The binder covered a largely helical surface of the nucleoid-associated protein UABAM_01441 from Uabimicrobium amorphum, rich in methionine and other nonpolar residues and interspersed with glutamines.

Target sequence: MFGNMFEQMQKAQQEMMKIQSELKNKTVEASVGGGKVIATANGNQQIVKVHIDPELMAEDPEFLEDMIVAAVNQALEKSKNLFQKEMSQLTNGLDVNNIMKMFQK

Starting design, a 79-residue minibinder: SSSRRARRVVAIMVAFLRKHFGPGGGLEELRRSSDDERLERFRRIAERETDPDERLVVQLLIRLLRKHPLLVDYIIRAA

Here is the predicted structure of the unmutated complex.
């Protein structure tokens, strides 16, 4: 039996929500075109900023669109890696076998 | 660094998922499922579950899925 399980789960939820909140405050960047387009993502896989060098505003719109897509996709890949790195702290070395026994009566 | 409680509760959720979805490729199906499909499956378990501890676990999964679906996805994949 899990004893005071309700209280433990409420506190664990608060701790996990805090980790997720902290991930929103961490950022990664990806750039294309030698830095002319820079996409920034947070640790929750959200794009939070795109910077475009003003020189690109005079170029073919399709060229600019392609650079934005590339920068965004690269930033999102870096964000996924950051998320996985931070979440691994919750799952590395878990011993589930003893807990599985608690579900058998 | 002092996330021992969170790690223990994650282990409890993984154990729950393995019990309810482990046989017959259920975990793989759950990994491919949308957040809405996952929520429906968890709600069905909550409806029929009579063990108060197991009901608390699935209710936590439901709550986390609504607020933090990326976290639940990670836990499902860890199971």
């Amino acid at each position: 039996m899990f004893g005071n399980m309700f209280e433990q789960m409420q506190k664990a939820q608060q701790e996990m929500m805090k980790i997720q909140s902290e991930l929103k405050n961490k950022t990664v960047e990806a750039s294309v075109g030698g830095g002319k387009v820079i996409a920034t993502a947070n640790g929750n896989q959200q794009i939070v900023k795109v910077h475009i060098d003003p020189e690109l505003m005079a170029e073919d719109p399709e060229f600019l669109e392609d650079m934005i897509v590339a920068a965004v996709n690269q930033a999102l890949e870096k964000s996924k890696n950051l998320f996985q790195k931070e979440m691994s702290q919750l799952t590395n070395g878990l011993d589930v076998n003893n807990i599985m026994k608690m579900f058998q009566k | 660094s002092s996330s021992r409680r969170a790690r223990r509760v994650v282990a409890i959720m993984v154990a729950f998922l393995r019990k309810h979805f482990g046989p017959g490729g259920g975990l793989e199906e759950l990994r491919r499922s949308s957040d809405d499909e996952r929520l429906e499956r968890f709600r069905r378990i909550a409806e029929r579950e009579t063990d108060p501890d197991e009901r608390l676990v699935v209710q936590l999964l439901i709550r986390l899925l609504r607020k933090h679906p990326l976290l639940v996805d990670y836990i499902i994949r860890a199971a």

The binder's first helix lay against target residues Gln8 to Met16 and Gln89 to Phe103, while its fourth and fifth helices extended the interface to Met5 and Phe83. Each trial altered the incumbent, the best design so far. All structures and outcomes were model predictions, and experiments might show otherwise.

## Trial 1: Arg8 and Ala11

With arginine 8 changed to leucine and alanine 11 to arginine, predicted affinity fell steeply. In the binder's first helix, Ala11 had rested against target Leu94, and Arg8 had only grazed Ile99 and Met102. A long, charged side chain may have been hard to fit beside Leu94, but the variant could not be placed reliably, and neither edit was tested alone.

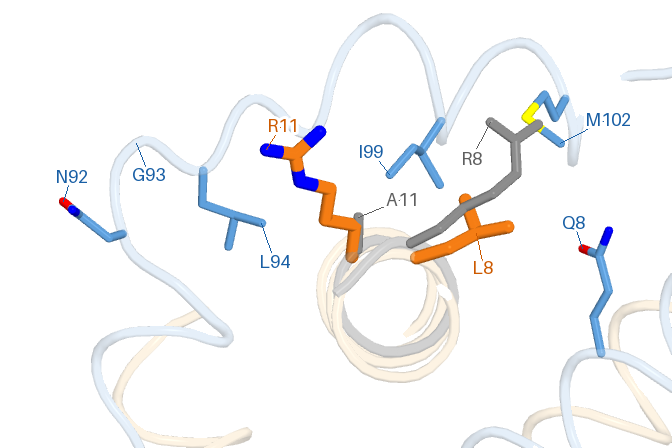
Arginine 8 to leucine and alanine 11 to arginine near target Leu94, Ile99 and Met102, with old side chains gray, new ones orange and target residues blue. Throughout, dashed lines are the polar contacts of just the one model drawn; the description keeps to bonds found in a majority of the models.

## Trial 2: Arg5 and Asp53

The variant combining arginine 5 to asparagine with aspartate 53 to valine ranked lower. Binder Arg5 had formed a salt bridge with target Glu15 and a hydrogen bond with Gln8, while Asp53, in the fourth helix, had met Phe2 and Met5. The new complex was too uncertain to show which change mattered.

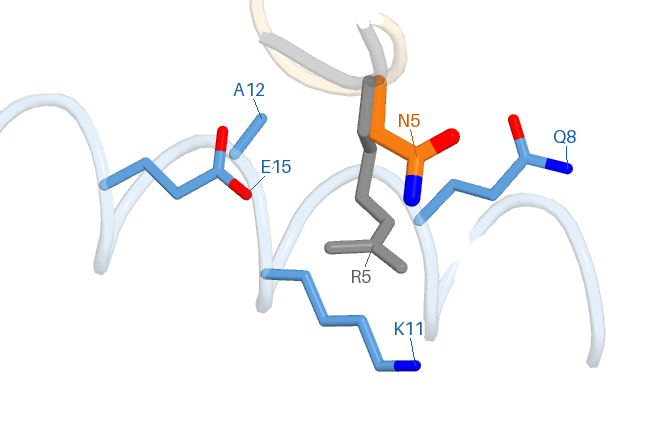
Arginine 5 to asparagine, with target Gln8, Lys11, Ala12 and Glu15.

## Trial 3: Leu56

Changing leucine 56 to tyrosine was computed to be unfavorable. The fourth-helix leucine had lain against target Met5 and Phe6; tyrosine exchanged Met5 for Met9 and hydrogen-bonded to the Gln10 backbone. Binder Ala6 also lost its backbone hydrogen bond to target Glu15, suggesting that the bulkier ring shifted the fit.

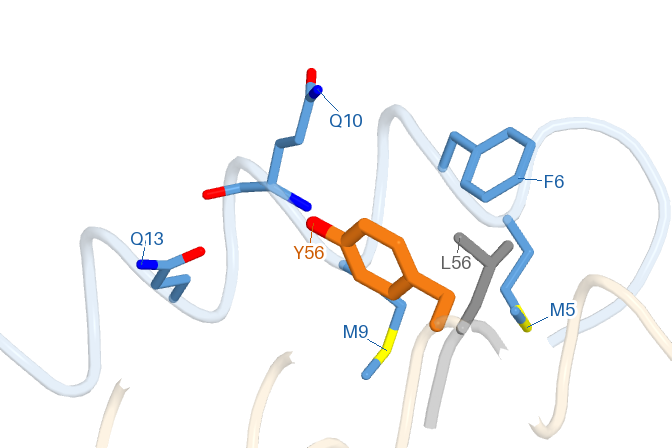
Leucine 56 to tyrosine, with target Met5, Phe6, Met9 and Gln10.

## Trial 4: Arg63

Arginine 63 to histidine left predicted affinity essentially unchanged. Histidine hydrogen-bonded to target Gln13, which arginine had only brushed, but elsewhere in the fourth helix contacts with target Phe2 and Met5 were lost. The starting design remained the incumbent.

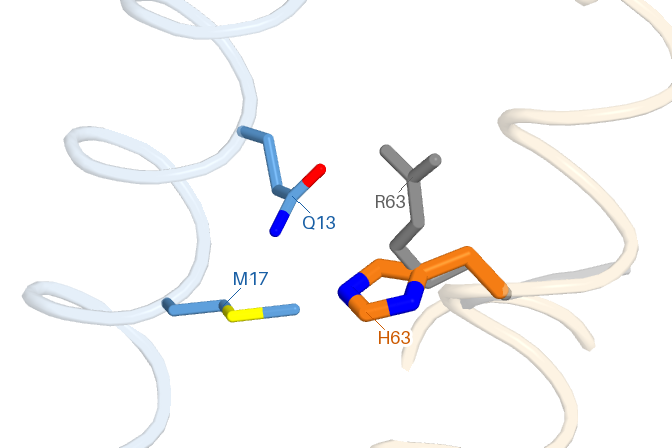
Arginine 63 to histidine, with target Gln13 and Met17.

## Trial 5: Arg5 and Leu71

Predicted affinity rose with arginine 5 to threonine and leucine 71 to isoleucine, and both were carried forward. Threonine kept contact with target Gln8, giving up the Glu15 salt bridge but removing a positive charge near Lys11. In the fifth helix, isoleucine retained target Met16 and added Phe83 and Met87. Either reduced repulsion or broader nonpolar packing could have been responsible.

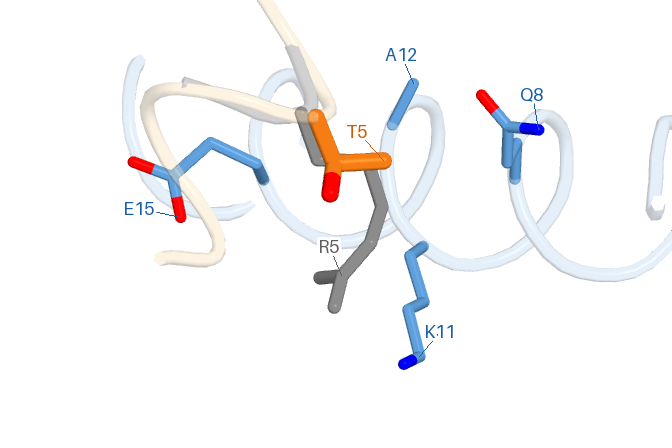
Arginine 5 to threonine, with target Gln8, Lys11, Ala12 and Glu15.

## Trial 6: Arg18 and Lys19

After arginine 18 to tyrosine and lysine 19 to tyrosine, the design was predicted to bind more weakly. Position 18 kept target Met100 but lost Val96, and position 19 added Met100 to Phe103. Binder Ala11, Ile12 and Val14 lost their respective contacts with target Leu94, Ile99 and Val96, so the rigid rings may have disturbed packing along the first helix.

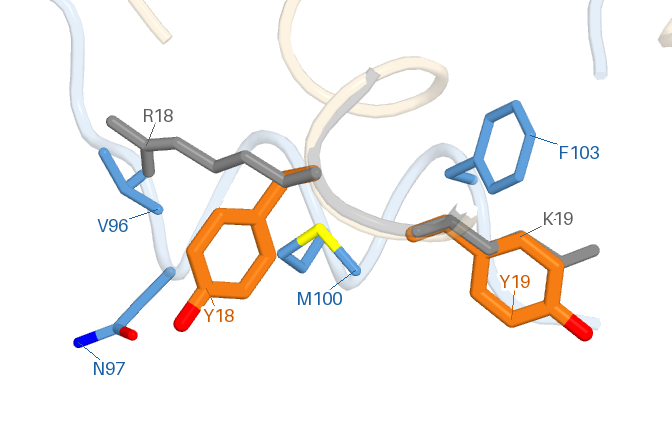
Arginine 18 to tyrosine and lysine 19 to tyrosine, with target Val96, Met100 and Phe103.

## Trial 7: Leu70

Leucine 70 to glutamine lowered predicted affinity. From the fifth helix, leucine had touched target Asn44, Gln45 and Phe83, whereas glutamine kept only Phe83. The polar amide apparently gave up packing without finding a hydrogen bond in return.

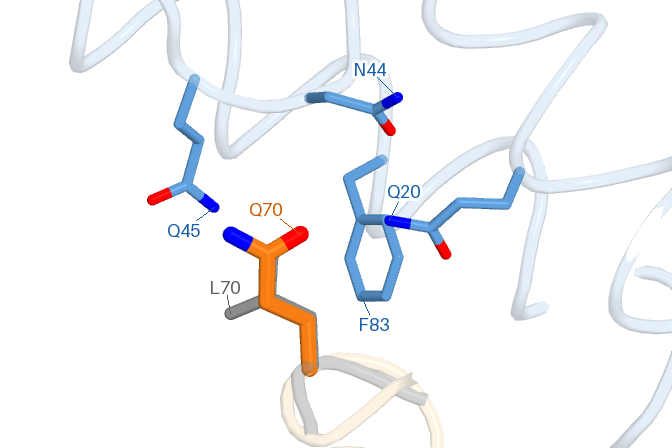
Leucine 70 to glutamine, with target Asn44, Gln45 and Phe83.

## Trial 8: Ala6

Alanine 6 to valine ranked below the incumbent. Valine kept alanine's contacts with target Ala12 and Glu15 and added Met16 and Leu90, but binder Ile71 lost target Met87. Despite touching more of the target, the branched side chain may have crowded a space better suited to a methyl group.

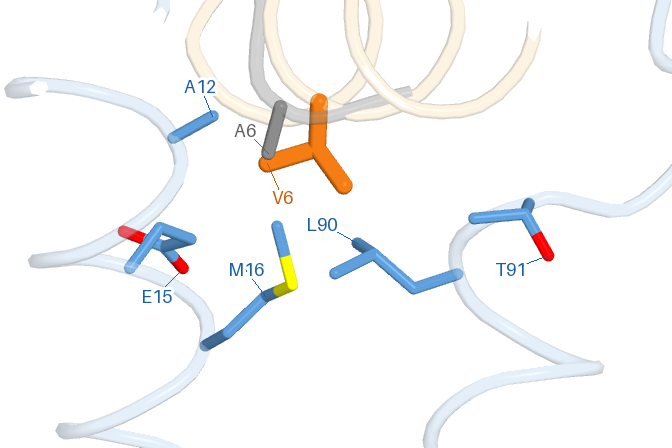
Alanine 6 to valine, with target Ala12, Glu15, Met16 and Leu90.

## Trial 9: Phe16 and Tyr74

Together, phenylalanine 16 to tryptophan and tyrosine 74 to valine were computed to be roughly neutral. Tryptophan made fuller contact with target Phe103. Valine kept target Phe83 and Met87 but lost Gln84 and Thr91, including tyrosine's hydrogen bond to the latter. The effects may have cancelled, or both may have been small.

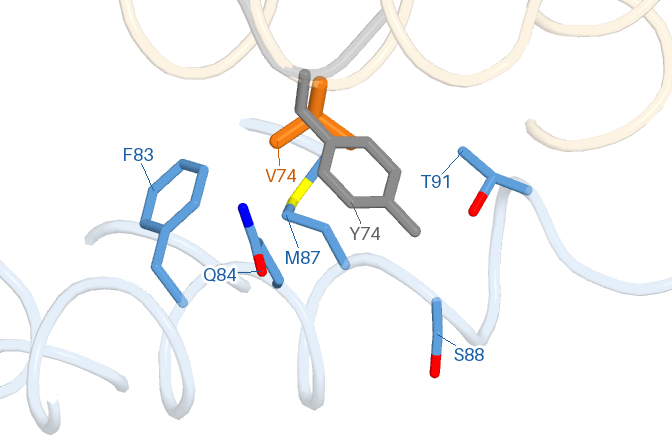
Tyrosine 74 to valine, with target Phe83, Gln84, Met87 and Thr91.

## Trial 10: Arg63

The ranking held steady with arginine 63 to glutamine. In this incumbent, arginine hydrogen-bonded to target Gln13, which the shorter glutamine scarcely reached. As with histidine earlier, the bond seemed to count for little, perhaps because water competes for such partners.

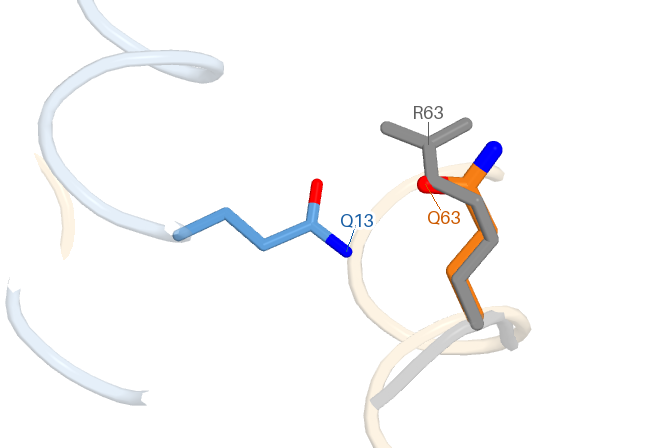
Arginine 63 to glutamine, with target Gln13.

## Trial 11: His68

Histidine 68 to methionine was computed to be favorable and entered the incumbent. In the loop before the fifth helix, methionine preserved contacts with target Met17 and Gln20 and reached Met16, although histidine's hydrogen bond to Gln20 was lost. A flexible nonpolar chain probably suited these adjacent methionines better than a polar ring did.

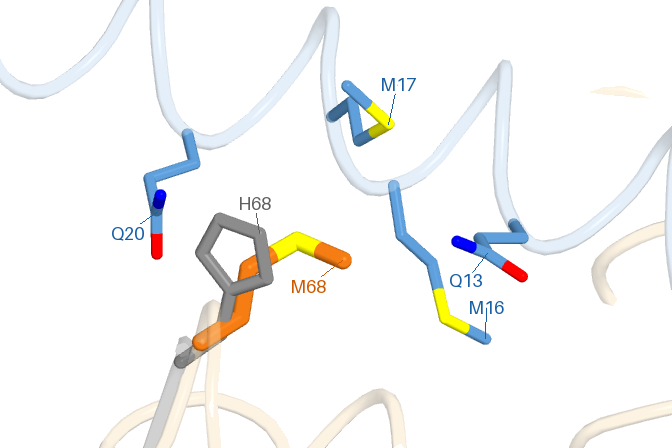
Histidine 68 to methionine, with target Met16, Met17 and Gln20.

## Trial 12: Ser2 and Ser3

With serine 2 to arginine and serine 3 to phenylalanine, the design was predicted to bind more tightly, and both edits were retained. These N-terminal serines had merely skimmed target Glu15. Arginine formed a salt bridge with target Glu22, albeit near the like-charged Lys18, and phenylalanine settled against Glu15, Ile19 and Gln89. Binder Thr5 and Ala6 also gained backbone hydrogen bonds to Glu15. The pair appeared to anchor the terminus, though their contributions were not separated.

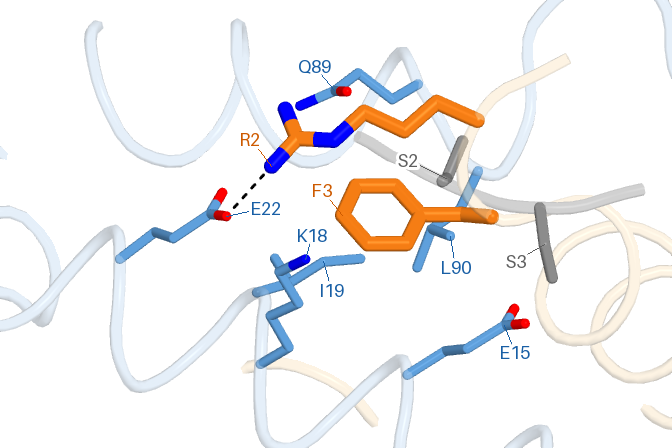
Serine 2 to arginine and serine 3 to phenylalanine, with target Glu15, Lys18, Ile19, Glu22 and Gln89.

## Trial 13: Arg4 and Leu56

Arginine 4 to serine with leucine 56 to isoleucine made little difference to predicted affinity. Binder position 4 stayed at the fringe of target Glu15, while isoleucine kept Met5 and traded Phe6 for Met9. Unlike tyrosine, it preserved leucine's size and aliphatic character, which may explain the tolerance.

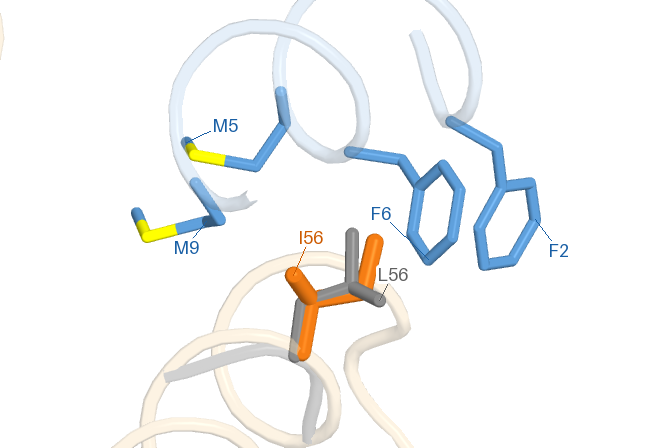
Leucine 56 to isoleucine, with target Met5, Phe6 and Met9.

## Trial 14: Glu49 and Leu60

The design bearing glutamate 49 to valine and leucine 60 to glycine ranked level with the incumbent. Loop position 49 had no persistent target contact in either form. Glycine surrendered most of leucine's packing with target Met9 and Gln13, but binder Ile12 and Met13 picked up target Met5 and Met9, respectively, possibly in compensation.

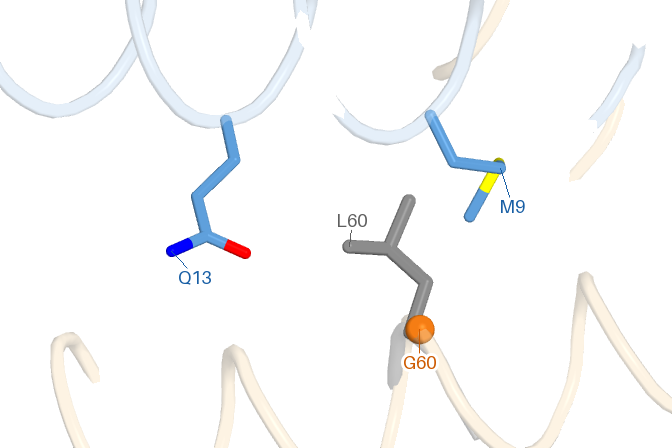
Leucine 60 to glycine, with target Met9 and Gln13.

## Trial 15: Leu60

On its own, leucine 60 to glycine again left predicted affinity about where it was. The same replacement contacts appeared, and binder Arg63 again lost its hydrogen bond to target Gln13. The leucine thus seemed dispensable, even without the edit at position 49.

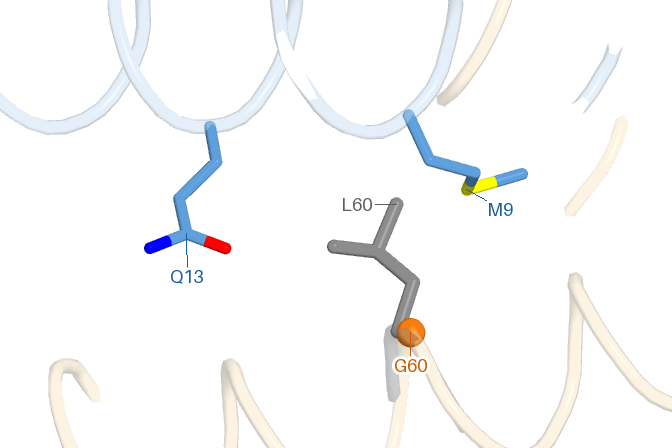
Leucine 60 to glycine, with target Met9 and Gln13.

## Trial 16: Phe16

No clear change in rank followed phenylalanine 16 to leucine. Both side chains lay against target Phe103, suggesting that this contact did not require an aromatic ring. Binder Arg8 lost a hydrogen bond to target Gln8 at no evident cost.

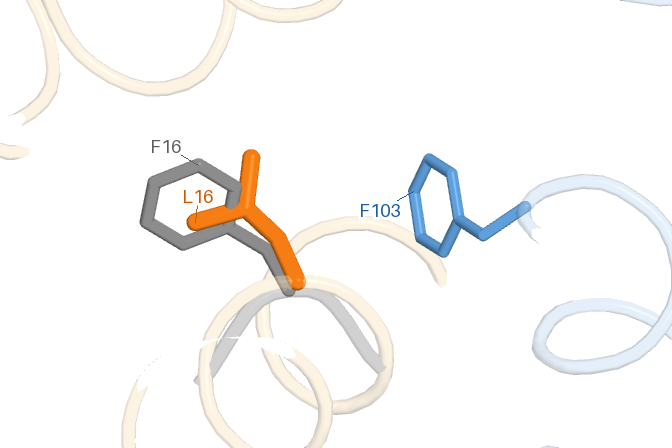
Phenylalanine 16 to leucine, with target Phe103.

## Trial 17: Ile12 and Leu60

Isoleucine 12 to phenylalanine, paired with leucine 60 to phenylalanine, was computed to be about neutral. The ring at position 12 kept target Ile99 and Phe103 and added Phe2, while that at position 60 retained Met9 and Gln13. The extra bulk was apparently accommodated without benefit.

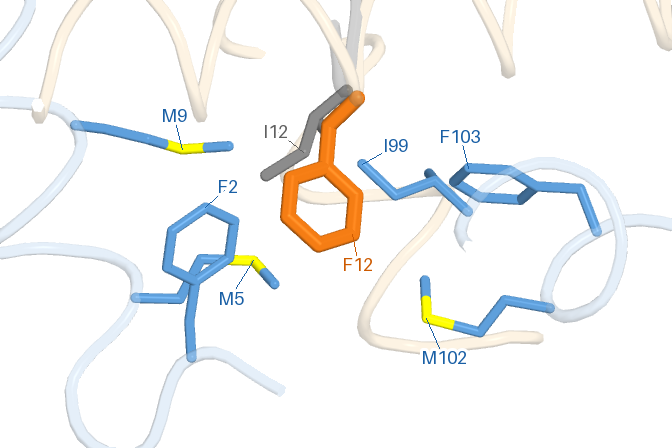
Isoleucine 12 to phenylalanine, with target Phe2, Ile99 and Phe103.

## Trial 18: Arg7 and Phe16

Predicted affinity hardly moved with arginine 7 to glutamate and phenylalanine 16 to tyrosine. Glutamate kept contact with target Leu90 but lost arginine's hydrogen bonds to the Gln89 and Asn92 backbone, and tyrosine still met Phe103. The contacts did not explain why this charge reversal was tolerated.

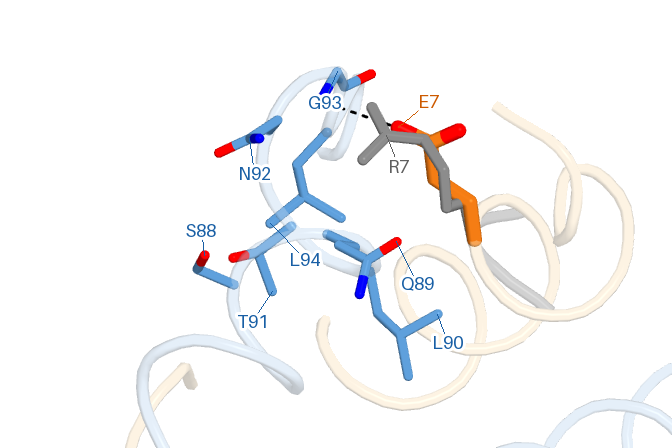
Arginine 7 to glutamate, with target Gln89, Leu90 and Asn92.

## What the target favored

The best design came from trial 12 and carried Arg2, Phe3, Thr5, Met68 and Ile71. It ranked far higher than the start, with a confidently predicted interface.

Final design: SRFRTARRVVAIMVAFLRKHFGPGGGLEELRRSSDDERLERFRRIAERETDPDERLVVQLLIRLLRKMPLIVDYIIRAA

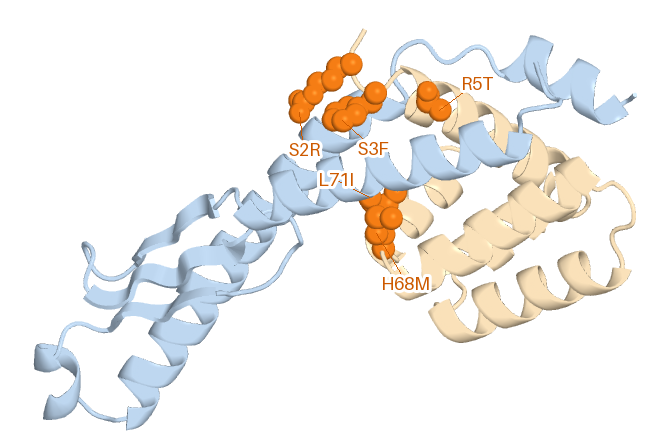
The final complex, with the target pale blue, the binder pale orange and side chains that differ from the start as orange spheres.

The predictions favored nonpolar coverage of target Met16, Met17, Phe83 and Met87, supplied by binder Met68, Leu70 and Ile71. They also favored an N-terminus combining a positive charge near target Glu22 with an aromatic ring against Ile19. Ile71 was supported only alongside Thr5, and Arg2 only alongside Phe3. The first helix carried much of the remaining interface through compact nonpolar residues at positions 6, 9 to 12, 14 and 15, while position 56 suited an aliphatic side chain beside target Met5.

Binder positions 16, 60 and 63 were permissive, and hydrogen bonds to target Gln13 or Gln20 appeared expendable. The predictions argued against valine at 6, tyrosine at 56 and glutamine at 70, and against the pairs Leu8 with Arg11, Asn5 with Val53, and Tyr18 with Tyr19. Overall, they favored extending nonpolar contact from the binder's loops while avoiding extra bulk where its helices already fitted closely.